Researcher: How does an antibody grip a helical surface where acidic side chains lie beside exposed hydrophobic ones? That is the problem at this site on putative protein p17, from Acyrthosiphon pisum secondary endosymbiont phage 1.

The target sequence is: MMVSKKKMGRPSKLTVSLEKAKAYLMGEYKTVGDVVPNIAGLACYLNISRSTIYEWSSSSNVEFSDIVEGILALQENKLLNSGLKGEFNPTITKLMLSKHGYADKQETELSGKAGGAIKTDNKISIEFIGIPQRESAN

The starting Fv is: VH: EVQLVESGGGLVQPGGSLKLSCAASGFEVMFATMNWVRQAPGKGLEWVARITNKFYDSDTYYADSVKDRFTISRDDSKNTAYLQMNNLKTEDTAVYYCARDREYQGRYFEYWGQGTLVTVSS VL: QTVVTQEPSLTVSPGGTVTLTCGSSTGAVTDGNYANWVQQKPGQAPRGLIGSTGNRLSGTPARFSGSLLGGKAALTLSGVQPEDEAEYYCLLFYSGVYVFGGGTKLTVL

A model of the two together, with the target as the first chain:
Amino acid sequence: MMVSKKKMGRPSKLTVSLEKAKAYLMGEYKTVGDVVPNIAGLACYLNISRSTIYEWSSSSNVEFSDIVEGILALQENKLLNSGLKGEFNPTITKLMLSKHGYADKQETELSGKAGGAIKTDNKISIEFIGIPQRESAN
Amino acid sequence: EVQLVESGGGLVQPGGSLKLSCAASGFEVMFATMNWVRQAPGKGLEWVARITNKFYDSDTYYADSVKDRFTISRDDSKNTAYLQMNNLKTEDTAVYYCARDREYQGRYFEYWGQGTLVTVSS
Amino acid sequence: QTVVTQEPSLTVSPGGTVTLTCGSSTGAVTDGNYANWVQQKPGQAPRGLIGSTGNRLSGTPARFSGSLLGGKAALTLSGVQPEDEAEYYCLLFYSGVYVFGGGTKLTVL
């Protein structure tokens, strides 16, 4: 059985996967048909399970967790901007943004404070409400 | 192992300029959100500036006290963040710390440098 | 002008329990403010303890816990040790910028 630990001159599975994960984030997600980078797409690209991705990103490997965080950051950024421009499906965009800690604020200001328009511009009002965090593993 | 090493501090006259560096190792700065935090002698911590990771478009944010005088930047090829400080005032005298936070799924000031002293005095 | 307020000083006996609080001039502190707690001992660089309200960073002893309490962020030390004597800063996030509290000097007698 292959030893999974790093050795001088022989890359581990994590080391090889790190380079591929970086490539996925830096643009290869588009070449495999992903509209936005995502964890399921990364898992497919690396040919590993999603649980392995979470295991590696929860370890003390800062470089892999940084790439995973970069994927989620780029996904959020693209959803927000392309969703606001009307380029993405609005229902899917709203669902995905809710997983990034956004919520639809319009129901709390249905009538407006002065009987006028709800909010000041042409965009839907979206408020970041924060994501409740689990306690860290000891 | 992650390390952050600040440099470029020193003595400068009011109205002068200084550029601080934060050399990073153990991660690539383009994937991280980098911050400057300062501490005047005998005082508390004050957040100064941040630059977001590449995937949040490297957006910059500043404390009101330094806005329009300080510029945070990043050079990915040198794995280094910078703070360009212009029109320095005596109240800018402080130890300047580099810190990285973790932007997604919470904010965590996980890693700090040891600081570099900036003294603004005649 | 946003102000983050902490108790200036607190005293606790070794083995005791103490809670530090962190209030915001803008209203109740929520998870969207991503409260951080930072420890600093004399002559040393700051050290992160807690992020995102209650998440312990690597190397933070289990006796440190973070929460929201009564519209404020709270850091609770249970079973305080002599080495916990330090200054503790709260840090809150507001739409892209951070604001530190004034710090709490914790004395362990």

Modeller: It has to cover the nonpolar patches without stranding charges away from water. Every structure and binding effect here is a computed estimate, not a measurement. Binder residues carry HC or LC, for heavy or light chain, and unprefixed residues are the target's. Numbering is sequential along each chain.

Initially, HC Phe31 and HC Phe55 cover the patch around Leu25, while HC Tyr104 lies against Leu72 and His100. Salt bridges join HC Glu28 to Lys22, HC Arg100 to Asp66, and HC Arg102 to Glu69.

Researcher: What does HC R100Y do in CDR-H3?

Modeller: It underperforms the starting design in silico. Tyrosine hydrogen-bonds to Asp66 but cannot replace the salt bridge, and the shifted pose also breaks the bridge from HC Arg102 to Glu69. This acidic stretch probably prefers a positive partner.

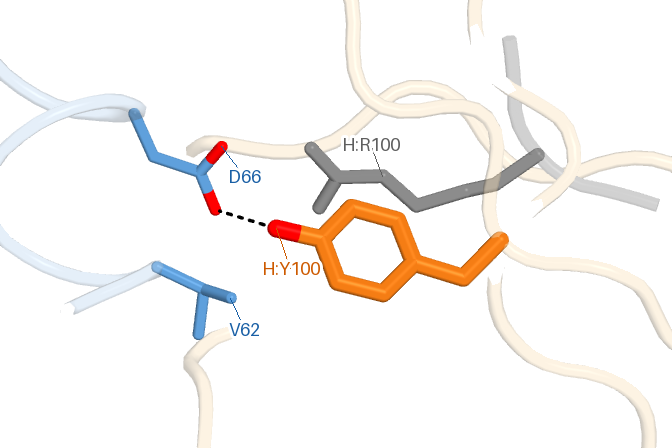
HC R100Y is shown with the old side chain gray, the new one orange, and target Val62 and Asp66 blue. Dashes in these pictures mark polar contacts in a single prediction; the text goes by what most predictions agree on, which may be fewer bonds.

Researcher: And HC T33S with HC E103T?

Modeller: In silico, this mutant roughly matches the parent, meaning the best design so far, and is not kept. HC position 33, in CDR-H1, makes no lasting contact either way, and HC Thr103 in CDR-H3 only grazes Glu69.

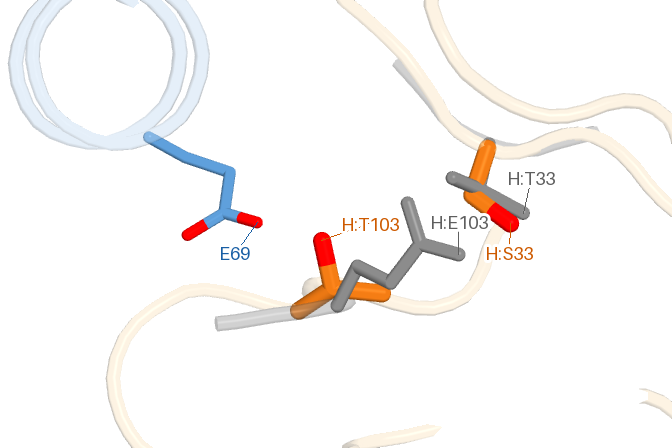
HC E103T and HC T33S appear with target Glu69, the old binder overlaid on the new pose.

Researcher: What about HC F27K and HC F31Y in CDR-H1, plus LC N55S in CDR-L2?

Modeller: Together they underperform in silico. HC Lys27 gains a salt bridge to Asp66 and LC Ser55 meets Gln133, but HC Tyr31 loses the phenylalanine's contacts with Lys22 and Leu25. HC Met30 and HC Lys54 also leave Met26. Lost packing may outweigh the new charge pair.

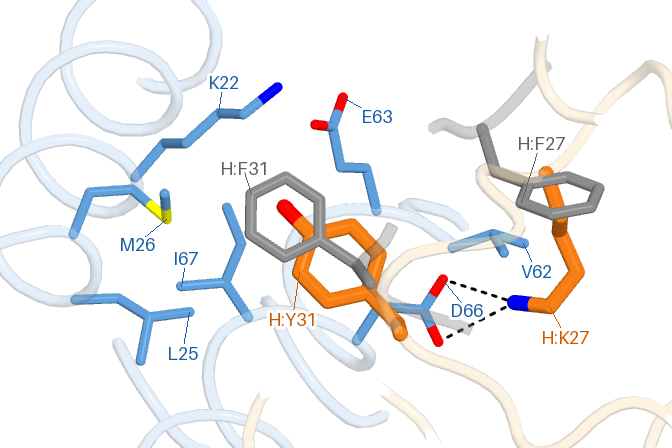
HC F31Y and HC F27K are drawn with target residues including Lys22, Leu25, Val62 and Asp66.

Researcher: How does HC D101N in CDR-H3 fare?

Modeller: It outperforms the parent in silico and is carried forward. Neither side chain steadily touches the target, so contacts do not explain the gain. Removing a negative charge near an acidic surface might help, or the loop might settle differently.

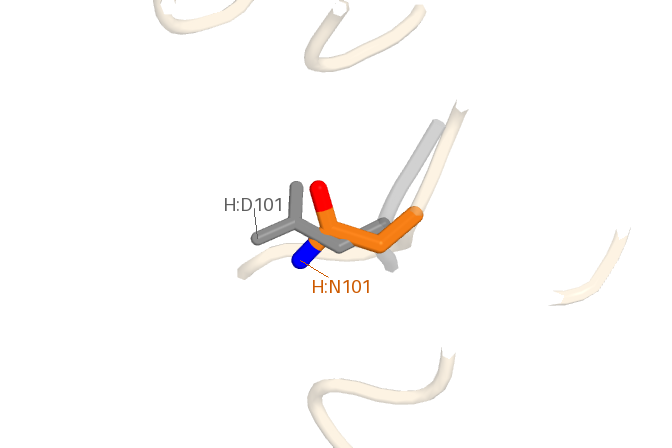
HC D101N is shown with no target residue close enough to draw.

Researcher: Suppose we combine HC Y56Q, HC Y104I and LC Y34L.

Modeller: That underperforms badly in silico. In CDR-H2, HC Gln56 loses the hydrogen bond to Glu76. HC Ile104 still meets Leu72 but gives up His100, Ile131 and hydrogen bonds to Glu69 and Lys99. In CDR-L1, LC Leu34 touches Ile131 without bonding to its backbone. Tyrosine's combination of ring and hydroxyl probably matters, though the changes cannot be separated.

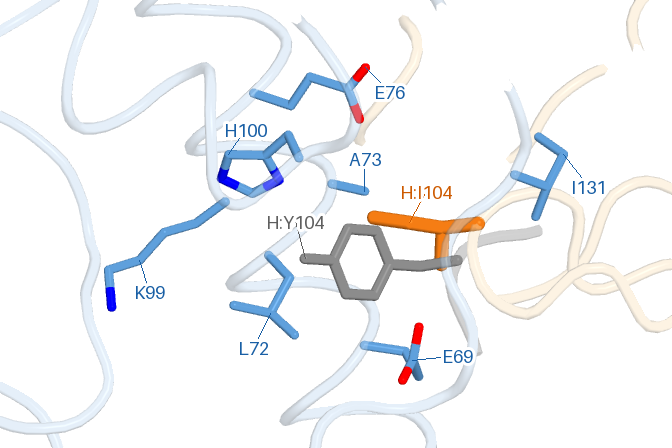
HC Y104I appears with target residues including Glu69, Leu72, Lys99, His100 and Ile131.

Researcher: What happens with HC R102K in CDR-H3?

Modeller: It performs about level in silico, so the parent stays. Lysine preserves both the positive charge and the hydrogen bond to Ser65, which may be why the swap is tolerated.

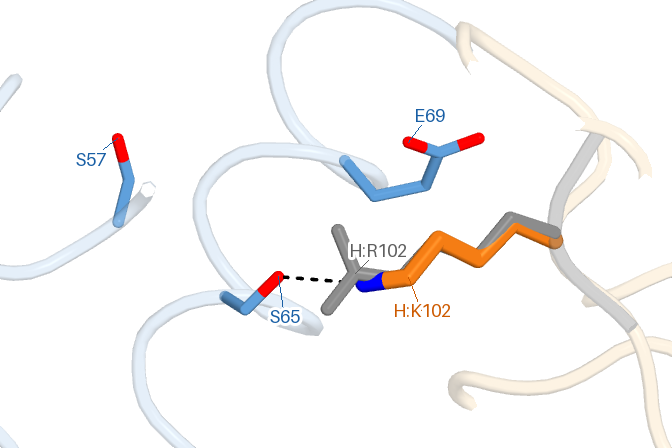
HC R102K is drawn with target Ser57, Ser65 and Glu69.

Researcher: And HC K54I and HC D57N in CDR-H2, together with HC E103T?

Modeller: This mutant outperforms in silico and becomes the parent. HC Ile54 keeps the Met26 contact with a wholly nonpolar side chain, while HC Asn57 loses a hydrogen bond to Asn77. Where glutamate only brushed Glu69, HC Thr103 rests against it, bonds to it through the backbone and hydrogen-bonds to Asp66. Less charge repulsion is plausible, but the earlier mutant containing HC E103T shows no gain, so credit belongs to the combination.

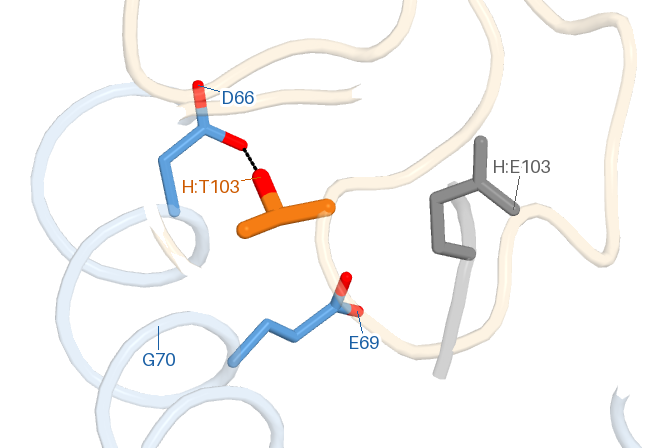
HC E103T appears with target Asp66, Glu69 and Gly70, the old binder overlaid on the new pose.

Researcher: What of three neighbouring changes, HC T103L, HC Y104V and HC Q105F?

Modeller: They underperform by a wide margin in silico. This segment loses its hydrogen bonds to Asp66, Glu69 and His100. HC Val104 moves from Leu72 and Ala73 toward Ser65 and Val68, and HC Phe105 meets target Tyr54. The new nonpolar contacts apparently cannot replace the old arrangement.

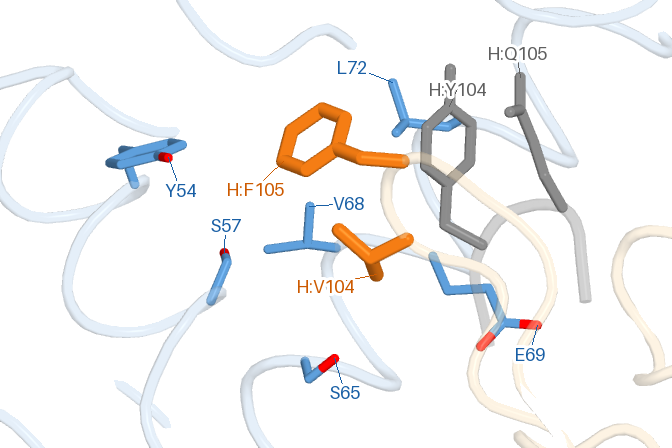
HC Y104V and HC Q105F appear with target residues including Tyr54, Ser65, Val68 and Glu69, the old binder overlaid on the new pose.

Researcher: How about HC F31W, HC Y56H and HC T103Y?

Modeller: In silico, the mutant greatly underperforms. HC Trp31 adds contacts with Leu25 and Ile67, and HC His56 retains Ala73 and Glu76. However, HC Tyr103 keeps only its backbone bond to Glu69, and HC Arg102 loses its salt bridge there. A disturbed CDR-H3 may cost more than the larger ring gains.

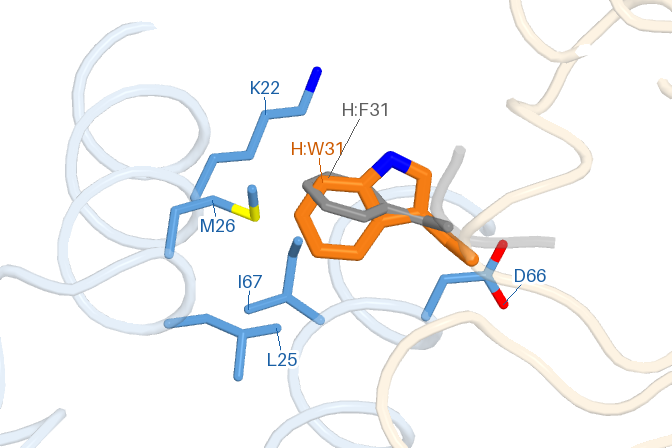
HC F31W is shown with target Lys22, Leu25, Met26, Asp66 and Ile67.

Researcher: What does HC T33S do alone?

Modeller: It makes little difference in silico and is left behind. Neither threonine nor serine holds a steady contact, so the missing methyl group seems unimportant.

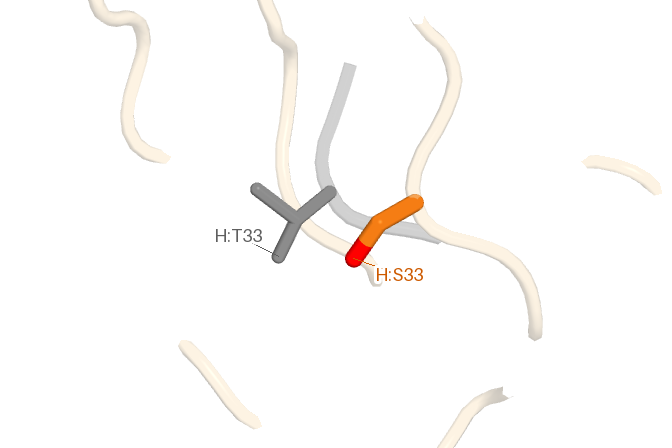
HC T33S appears with no target residue within drawing range.

Researcher: And HC R100N with LC S95N in CDR-L3?

Modeller: The pair underperforms severely in silico. No reliable pose emerges, so the new contacts are unknown. In the parent, HC Arg100 pairs with Asp66 while LC Ser95 has no stable partner. That makes losing arginine the likelier cause, consistent with HC R100Y.

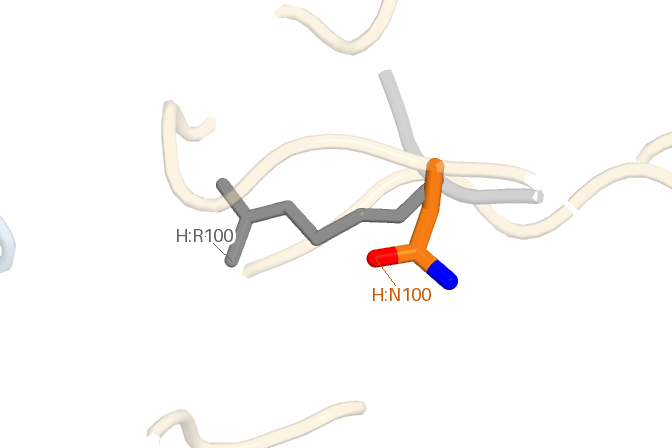
HC R100N is shown with the old binder overlaid on the new pose and no target residue near enough to draw.

Researcher: How does HC T103L behave by itself?

Modeller: It underperforms the parent in silico. Leucine retains the backbone bond to Glu69 but loses the packing there and the hydrogen bond to Asp66. Next door, HC Tyr104 loses its own backbone bond to Glu69. A small polar side chain seems to fit better against these acids.

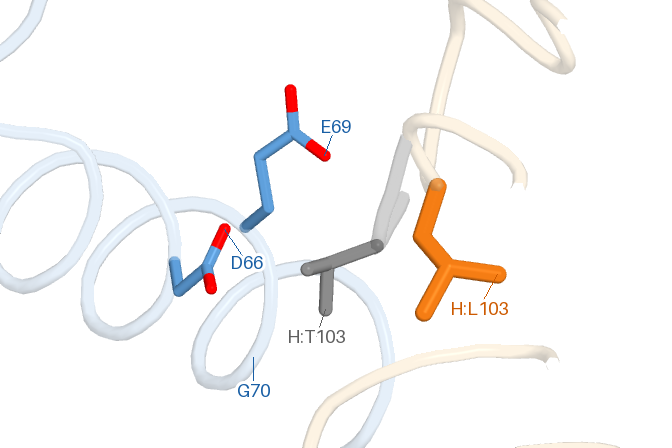
HC T103L is drawn with target Asp66, Glu69 and Gly70.

Researcher: What about HC M30R in CDR-H1 with HC E110D in CDR-H3?

Modeller: This mutant slightly outperforms in silico, and both changes are kept. HC Arg30 brushes Lys22 and Met26, where the parent's methionine has no steady contact. HC position 110 has none before or after. Such faint contacts do not explain the small gain.

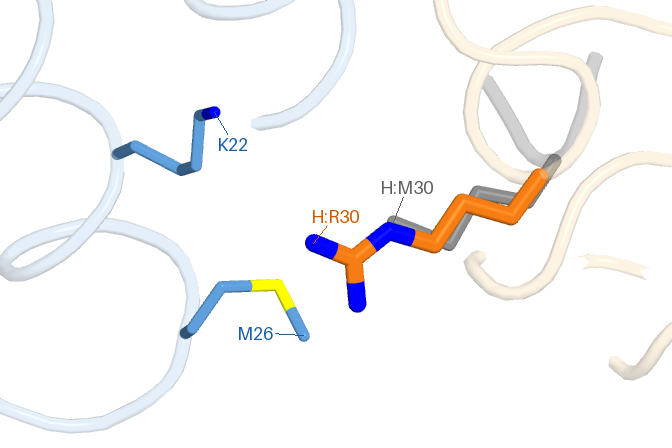
HC M30R appears with target Lys22 and Met26.

Researcher: And HC T103R with HC Y104I?

Modeller: In silico they heavily underperform the new parent. Both backbone bonds to Glu69 survive, but neither residue packs against it any longer. HC Ile104 keeps Ala73 and Ile131 while losing Leu72 and His100, probably for lack of reach. HC Arg103 forms no salt bridge, despite the nearby acids.

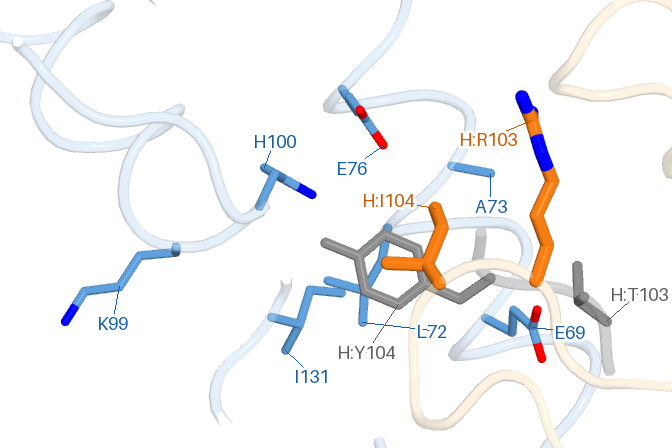
HC Y104I and HC T103R are shown with target residues including Glu69, Leu72, Ala73 and His100.

Researcher: What comes of HC T103H with LC G32E and LC Y34K in CDR-L1?

Modeller: The combination underperforms in silico. HC His103 keeps its backbone bond but trades packing against Glu69 for contact with Glu135. LC Glu32 finds no steady partner, and LC Lys34 loses the tyrosine's contact with Phe128. Giving up that aromatic pairing may contribute.

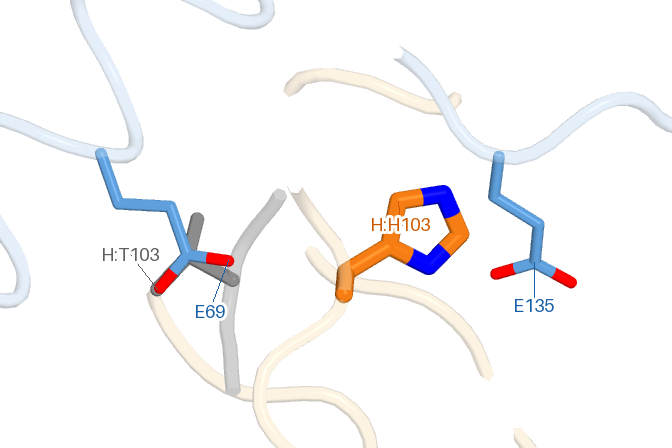
HC T103H appears with target Glu69 and Glu135, the old binder overlaid on the new pose.

Researcher: How do HC E28D and HC Y104V fare?

Modeller: They underperform sharply in silico. HC Asp28 preserves the salt bridge to Lys22, whereas HC Val104 retains only packing against Glu69 and Leu72, losing Ala73, His100, Ile131 and its hydrogen bonds. The missing tyrosine is the likelier explanation.

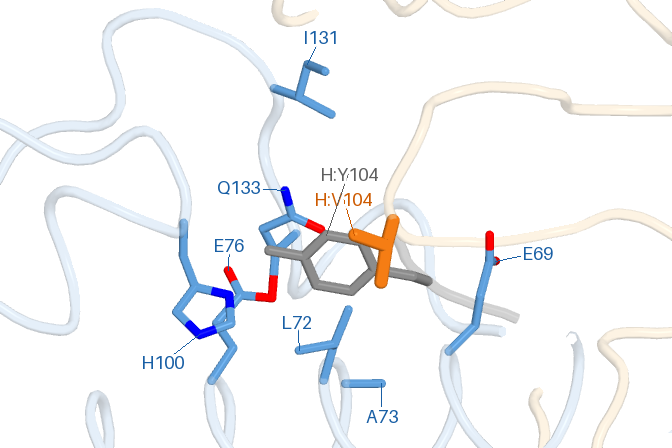
HC Y104V is drawn with target residues including Glu69, Leu72, Ala73, His100 and Ile131.

Researcher: Which design is best overall?

Modeller: The one carrying HC M30R, HC K54I, HC D57N, HC D101N, HC E103T and HC E110D. It far outperforms the start in silico, with a confidently predicted interface.

Its sequence is: VH: EVQLVESGGGLVQPGGSLKLSCAASGFEVRFATMNWVRQAPGKGLEWVARITNIFYNSDTYYADSVKDRFTISRDDSKNTAYLQMNNLKTEDTAVYYCARNRTYQGRYFDYWGQGTLVTVSS VL: QTVVTQEPSLTVSPGGTVTLTCGSSTGAVTDGNYANWVQQKPGQAPRGLIGSTGNRLSGTPARFSGSLLGGKAALTLSGVQPEDEAEYYCLLFYSGVYVFGGGTKLTVL

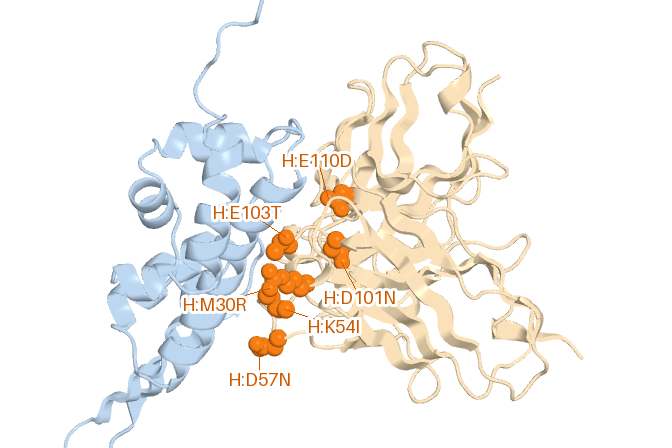
The final complex shows the target pale blue, the binder pale orange, and side chains that differ from the start as orange spheres.

Researcher: So what does this target want from a binder?

Modeller: The predictions favor nonpolar cover around Met26, supplied by HC Phe31, HC Ile54 and HC Phe55, bordered by matched charges: HC Glu28 with Lys22, HC Arg100 with Asp66, and HC Arg102 with Glu69, though lysine is tolerated at HC position 102. In CDR-H3, they favor neutral HC Asn101, small polar HC Thr103, and HC Tyr104 reaching across Leu72 to hydrogen-bond with His100. HC Tyr56 and HC Gln105 offer hydrogen bonds to Glu76, while LC Tyr34 covers Phe128.

They disfavor replacing HC Arg100 with a neutral residue or putting bulky side chains at HC position 103. Avoid valine or isoleucine in place of HC Tyr104 as well: although it is never changed alone, every mutant lacking that ring greatly underperforms in silico.